# Mutational analysis of a minibinder against DNA-binding protein G5P

Target, DNA-binding protein G5P: MSNQNIEQYLLKVQIFSTSRIDERSGVSEKTGKDWFIRTQEAYIELGGQFPVQIKVPLKKDQVPYSPGNYYVHPTSFKVSGYFDLKVSDIVLVPAIDK

Starting minibinder: SMEFQIRIFRHLLKMFLLLYAGFTEAELAEVDALVSDSEIQNAIAEADKEEAEEEEEEEEAEEENSLKGILRKLLRVIRRFIRRIVRKFRRRH

A model of the two together, with the target as the first chain:
């Protein structure tokens, strides 16, 4: 087991009780397929600057994240070949503060 | 802002090197000196130009400050930096 502090290299995200949730849906005129967009307001903290607002995607049936501190878990990314990188489903995991 | 994106970029770069290239913390400490902010800024600006052109032609690009969109863009940019750094460290070791 490594003694490295992996957390210092992860993106930290905050969600507040006032964070808004946007939901939009419809039917694409071009393809006729249903589309769905659902996001939760959050903020990224990267040290010495004010937090920056970002929107975290939510699945249609996902319970929104509770207020608190989170990290973007490495499973949010797929790595294959020689660093062929893709964003998968974004996964936030609770940060446990001491 | 561009400073914000550069900071995210540097976090991601070190995370990928640590987890998928087997870098030690000592090696990670050397990484920031190998890549300047202006190199990162130029690469991000190029990617922003491409994204803006796509948004003009695609409805899907309506999300502002989307975390997935930001990360997707940065991962497009970061690949060549990872490969360059890995190659450089392999040559030294």
């Amino acid at each position: 087991m490594s003694n490295q502090n992996i957390e210092q290299y992860l993106l930290k995200v905050q969600i507040f009780s006032t964070s808004r949730i946007d939901e939009r849906s419809g039917v694409s005129e071009k393809t006729g397929k249903d589309w769905f967009i659902r996001t939760q307001e959050a903020y990224i903290e990267l040290g010495g600057q004010f937090p920056v607002q970002i929107k975290v995607p939510l699945k249609k049936d996902q319970v929104p994240y509770s207020p608190g501190n989170y990290y973007v878990h490495p499973t949010s990314f797929k790595v294959s070949g020689y660093f062929d990188l893709k964003v998968s489903d974004i996964v936030l995991v609770p940060a446990i503060d001491k | 802002s561009m400073e914000f994106q550069i900071r995210i970029f540097r976090h991601l770069l070190k995370m990928f090197l640590l987890l998928y290239a087997g870098f030690t913390e000592a090696e990670l400490a050397e990484v920031d000196a190998l890549v300047s902010d202006s190199e990162i800024q130029n690469a991000i600006a190029e990617a922003d130009k491409e994204e803006a052109e796509e948004e003009e032609e695609e409805e899907e690009a309506e999300e502002e400050n989307s975390l997935k969109g930001i990360l997707r863009k940065l991962l497009r940019v970061i690949r060549r930096f990872i490969r360059r750094i890995v190659r450089k460290f392999r040559r030294r070791h």

All structures and outcomes below were computed, by predicting each complex and evaluating its interface, and none was measured.

## 1. F16M, K68R and R83K

Together, these mutations were predicted to be harmless. In the binder's first helix, M16 retained target F77 and L85 but lost V79. In its fifth, R68 added a hydrogen bond to the target's S88 backbone, while K83 gave up contact with target Y82 and a salt bridge to D84. Gains and losses may have cancelled, and the starting design remained the reference.

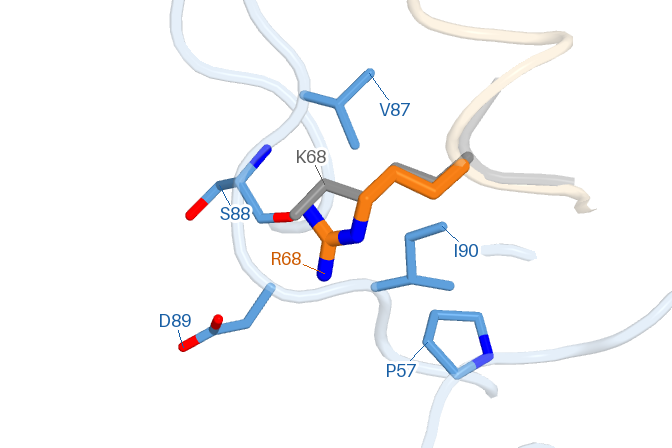
K68R near target V87 and S88, with the old side chain gray, the new one orange and target residues blue. Throughout, dashed lines are the polar contacts of just the one model drawn; the text follows the consensus of the predictions, so the two can differ.

## 2. E64G, L71R and I78V

This combination was predicted to be severely harmful, leaving no reliable model of the complex. Binder E64 and I78 had only grazed the target, whereas L71 had rested against its F77. Placing a charge on that hydrophobic surface was a plausible, though unisolated, cause.

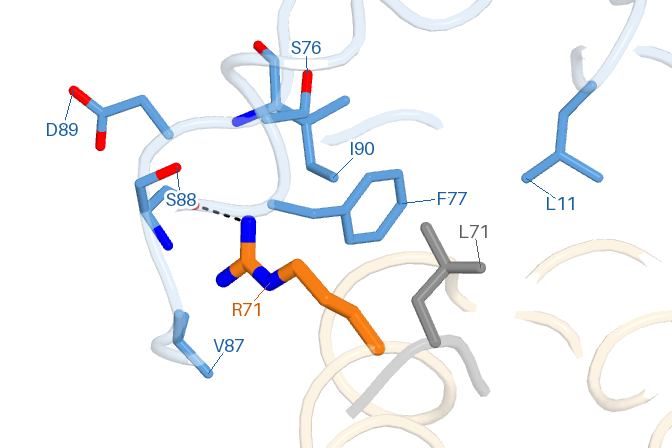
L71R near target L11, F77 and V87.

## 3. H11F and L18V

The prediction for this first-helix pair was also very harmful, and the binder could not be placed with certainty. H11 had contacted target L11 and L46, and L18 target I6 and Y9. Phenylalanine lacks histidine's polar groups, and valine is shorter and less suited to helices than leucine, so either could have contributed.

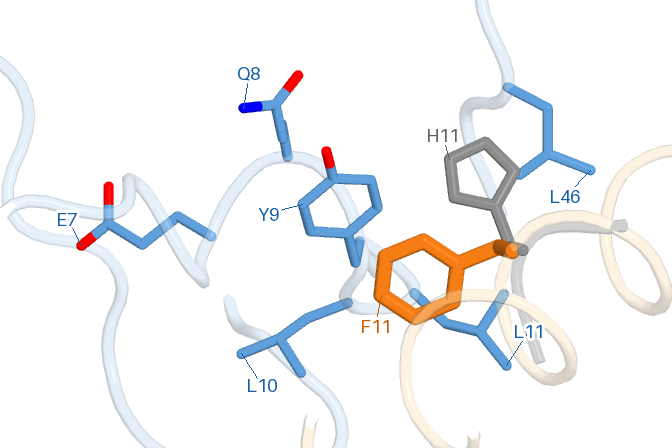
H11F, superimposed on the earlier design's pose, near target L10, L11 and L46.

## 4. F4M, M15G and L71M

These mutations were predicted to be strongly harmful. Binder M4 lost target I44 and I54, although M71 kept F77 and added L11. M15 had spanned target Y9, L10 and F77, but glycine scarcely reached Y9. Removing that side chain, and perhaps loosening the helix, seemed the likeliest cause.

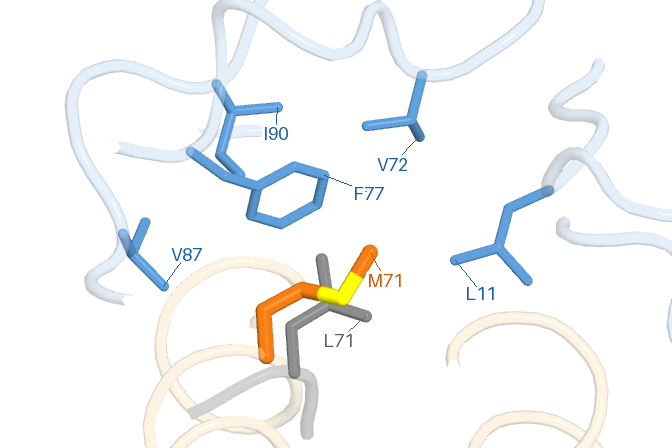
L71M near target L11 and F77.

## 5. I8M, K68V and L71A

This set was predicted to be harmless and was not retained. Binder M8 preserved contact with target L11 and L46, and V68 shifted from target V87 to P57. A71 made only marginal contact with target F77, suggesting that a large side chain was dispensable there.

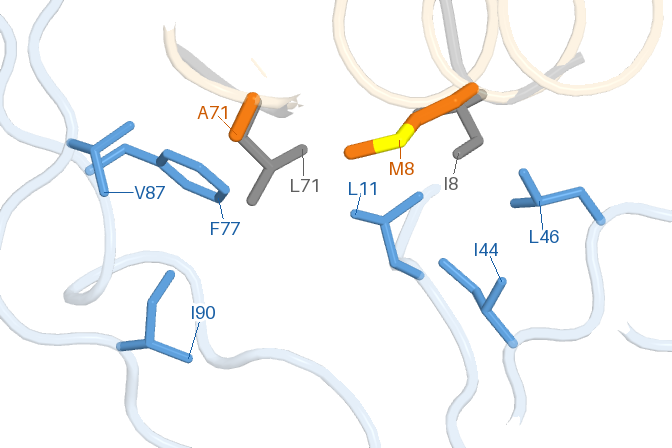
I8M and L71A near target L11, L46 and F77.

## 6. H11R, L18F and E63P

Predicted to be helpful, these mutations were carried into a new reference. Binder R11 left target L46, lay along Y9, L10 and L11, and hydrogen-bonded to the L10 backbone, a use suited to arginine's long stem and polar tip. F18 kept target I6 and Y9, while loop residue P63 met target K55 instead of I37. Binder R79 also gained a salt bridge to target D84. No single mutation could be credited.

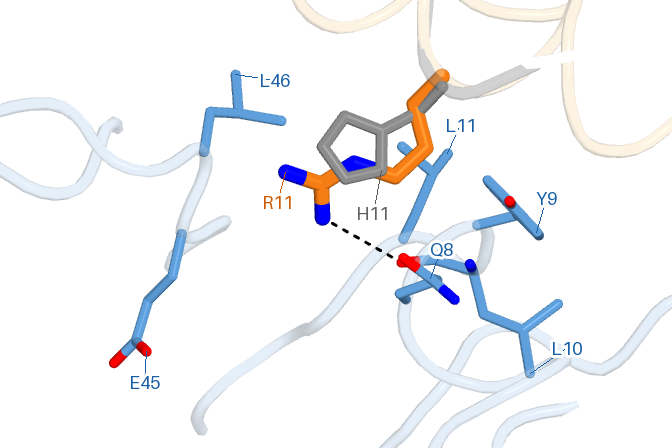
H11R near target Y9, L10 and L11.

## 7. R7V and E57N

The pair was predicted to be harmless, and the reference stood. Binder V7 still touched target L46 but could not hydrogen-bond to its backbone, and N57 lost the salt bridge to target K30. Neither polar interaction appeared essential.

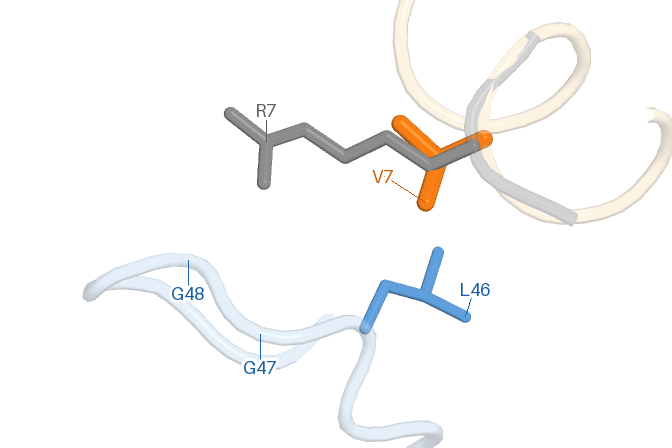
R7V near target L46, G47 and G48.

## 8. R79K and R83V

These fifth-helix mutations were likewise harmless in the prediction. Binder K79 maintained contact with target F83 and the D84 salt bridge. It also hydrogen-bonded to the target's Y82 backbone, possibly compensating for V83, which kept only nonpolar contact with Y82.

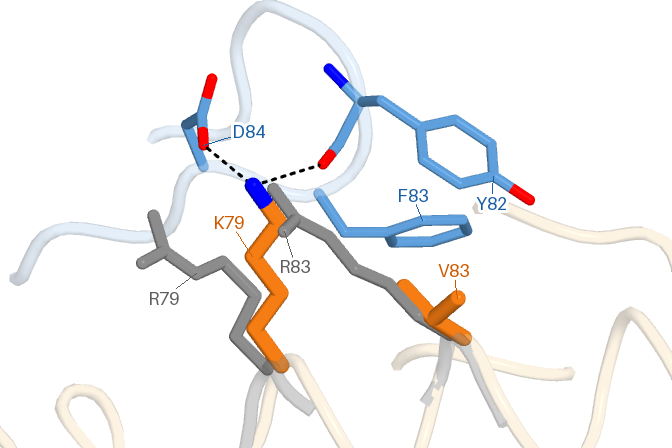
R79K and R83V near target Y82, F83 and D84.

## 9. S66T and I82P

A harmful effect was predicted for this pair. The binder's loop residue 66 remained peripheral and P82 still met target F83, but binder L12 lost target F77 and P63 lost K55. Proline, which cannot donate a backbone hydrogen bond, may have distorted the fifth helix.

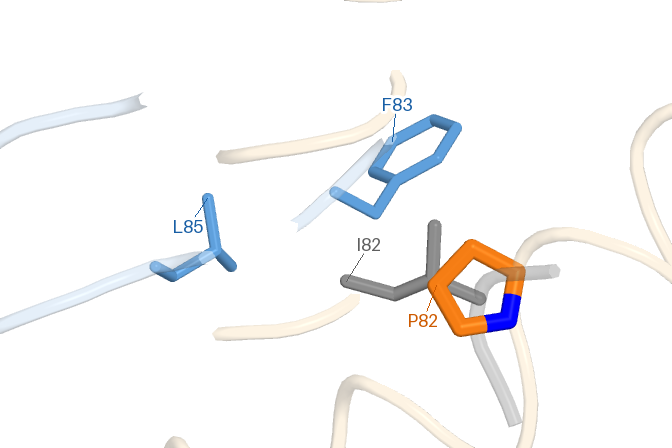
I82P near target F83 and L85.

## 10. E51M and K68R

These mutations were predicted to be helpful, and both entered the reference. Binder position 51 had no consistent target contact before or after. R68 exchanged contact with target V87 for a hydrogen bond to the S88 backbone. Nearby, binder A61 gained a hydrogen bond to target R24, and N65 and L67 reached target I54 and I90, respectively. K68R had also appeared in the harmless first trial, so its own contribution remained uncertain.

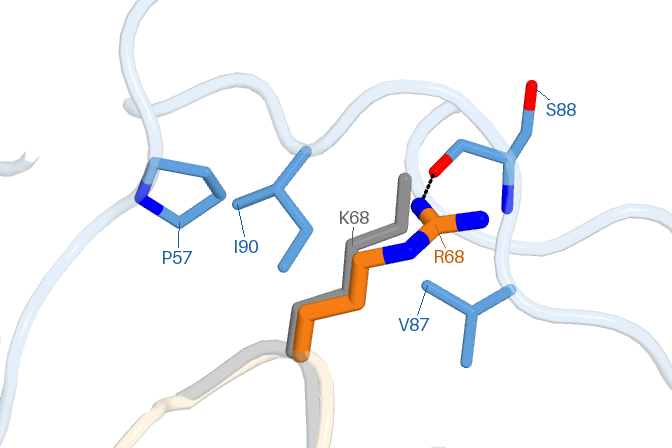
K68R near target V87, S88 and I90.

## 11. A45E and A61R

The prediction here was harmless, leaving the reference unchanged. Binder position 45 stayed clear of the target. R61, like alanine, contacted target W35 and I37 and bonded to R24 through its own backbone, an interaction that needs no particular side chain.

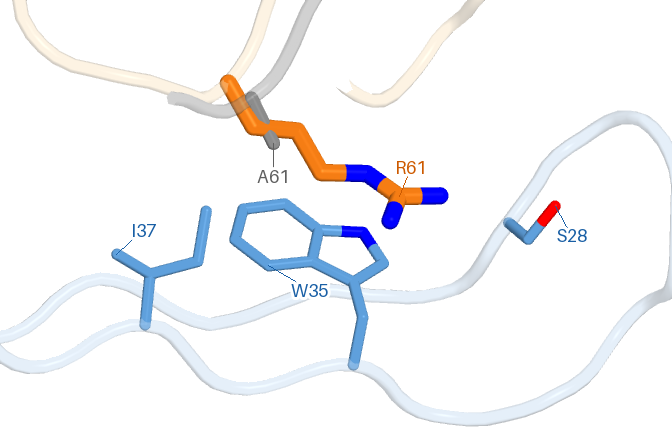
A61R near target W35 and I37.

## 12. R68K, L71R and R79V

This trial was predicted to be severely harmful and yielded no dependable binding geometry. The mutations removed the binder arginines that had bonded to target S88 and D84, and again put arginine where leucine had met target F77. Since alanine had been tolerated at 71, the recurrence suggested a poorly accommodated charge, although L71R was never tried alone.

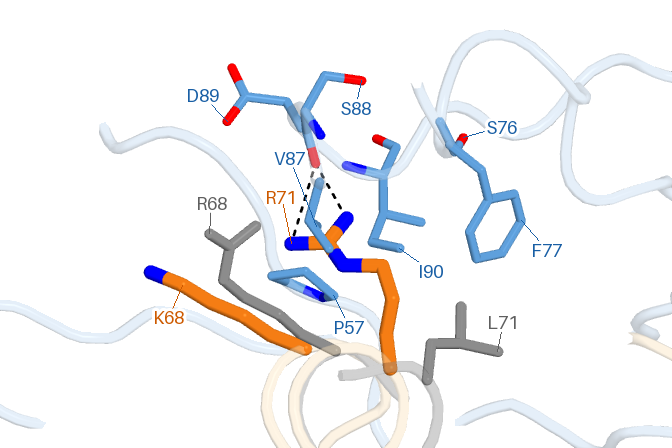
L71R and R68K near target F77, V87 and S88.

## 13. F4L, E25D and R83M

Together these were predicted to be harmless and were not kept. Binder L4 held target L46 and V52 but lost I44, while D25 hydrogen-bonded to target N5 and Y9. M83 stayed against target Y82 without its hydrogen bond. The bonds from binder R68 and R79 also disappeared, suggesting that neither was indispensable.

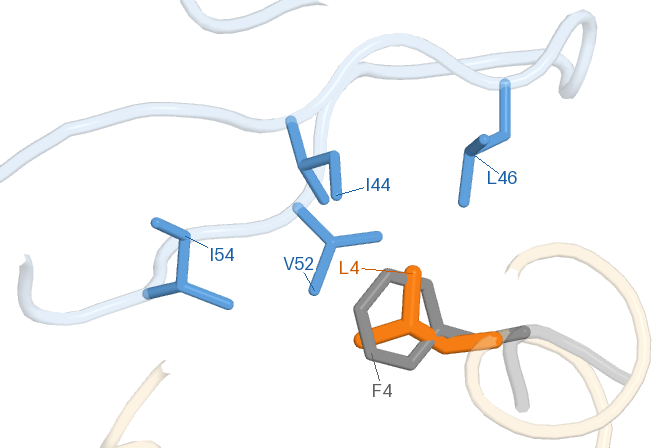
F4L near target I44, L46 and V52.

## 14. L19Q, D48E and R79K

These mutations, too, were predicted to be harmless. Binder Q19 retained target I6 but lost P74, and position 48 remained outside the interface. K79 reproduced arginine's contacts with target F83 and D84, consistent with either long, positive side chain serving there.

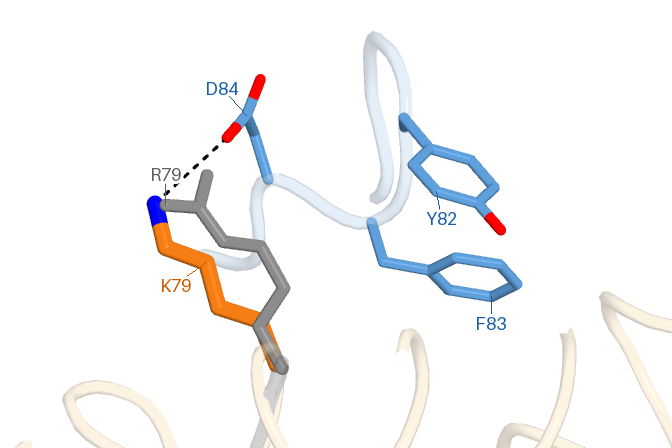
R79K near target F83 and D84.

## 15. I8V, M15R and R83K

The predicted effect was strongly harmful. Binder V8 no longer reached target L11, I44 or L46, and R15 lost Y9 and F77, only brushing L10. Binder F4 and R7 also came away from target L46. A salt bridge from K83 to target D84 did not compensate for what appeared to be a loss of hydrophobic fit along the first helix.

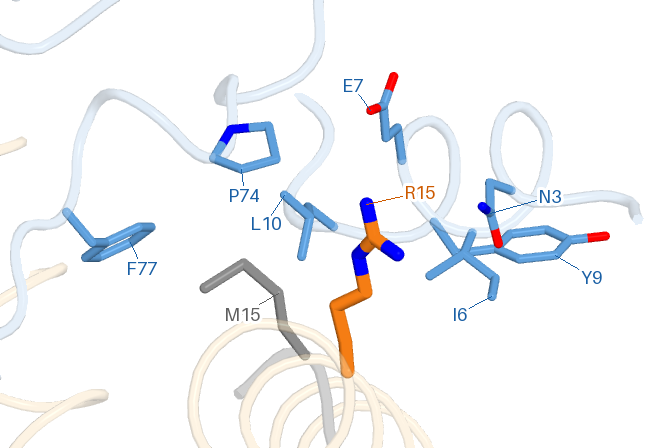
M15R near target Y9, L10 and F77.

## 16. E25Q and I82V

Although conservative, this pair was predicted to be harmful. Binder Q25 added a hydrogen bond to target N5, and V82 still touched target F83, while binder A61 lost its bond to target R24. These contacts offered no clear explanation, though both replacements of I82 had now accompanied a decline.

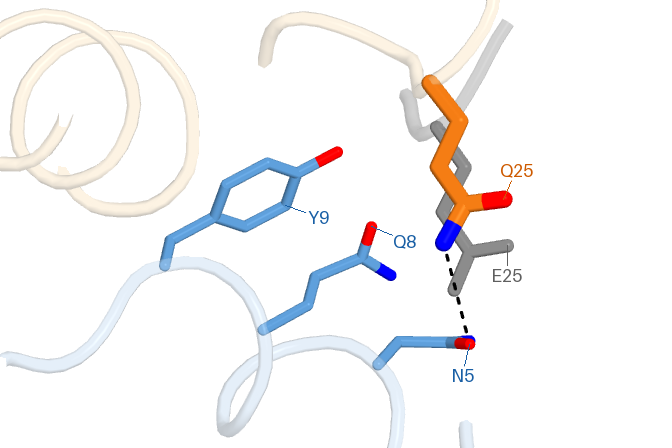
E25Q near target N5 and Y9.

## 17. R11L and F18L

The two leucines were predicted to be harmless and were not adopted. Binder L11 covered target Y9, L10 and L11 without arginine's hydrogen bond, and L18 retained target I6 and Y9. Nonpolar contact apparently sufficed at both positions.

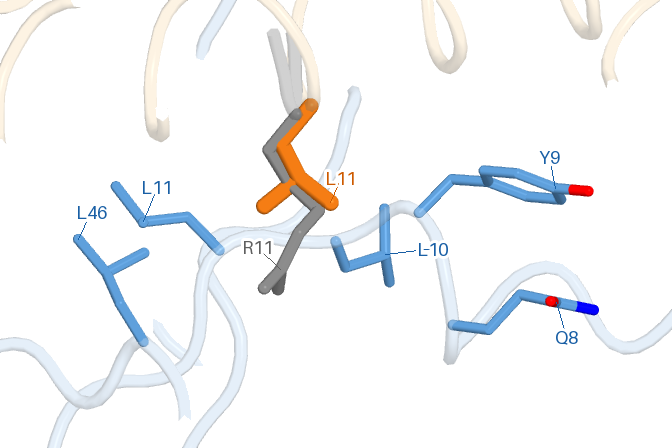
R11L near target Y9, L10 and L11.

## 18. F16M and F18L

This pair was predicted to be harmful. Binder L18 kept target I6 and Y9, but M16 again lost target V79. Each mutation had been tolerated in another combination, so the cost of replacing these aromatic rings probably depended on the surrounding sequence.

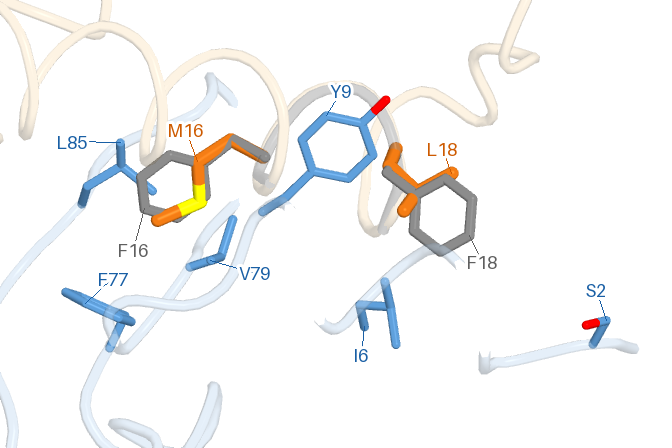
F16M and F18L near target I6, Y9, F77, V79 and L85.

## The final design and the target's preferences

The best design came from trial 10. It carried H11R, L18F, E51M, E63P and K68R, and had a confidently predicted interface.

Final minibinder: SMEFQIRIFRRLLKMFLFLYAGFTEAELAEVDALVSDSEIQNAIAEADKEMAEEEEEEEEAEPENSLRGILRKLLRVIRRFIRRIVRKFRRRH

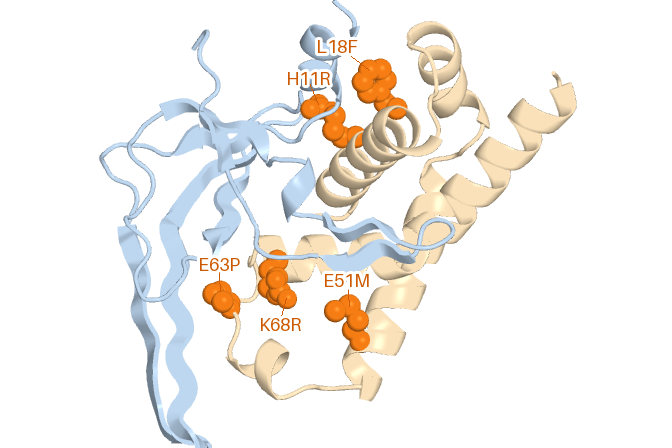
The final complex, with the target pale blue, the binder pale orange and side chains that differ from the start as orange spheres.

The predictions favored a largely hydrophobic interface carried by the binder's first and fifth helices. In the first, they favored sizeable nonpolar side chains at 4 and 8 against the patch around target L46, methionine at 15 against target Y9, L10 and F77, and phenylalanine at 16 against target F77, V79 and L85. Arginine or leucine suited binder position 11, and phenylalanine or, in some contexts, leucine suited 18.

In the fifth helix, the favored arrangement had an uncharged residue at 71, leucine retained at 75, isoleucine at 82 against target F83, and arginine or lysine at 79 near target D84. Binder N65 and L67 paired with the target's K55 backbone. Individual side-chain hydrogen bonds and salt bridges were often expendable, and binder positions 7, 61 and 83 tolerated quite different chemistry.

The predictions argued most strongly against arginine at binder position 71 and glycine or arginine at 15. They also disfavored proline or valine at 82 and, less certainly, valine at 8 or 18 and phenylalanine at 11. Each warning rested on mutations made in combination.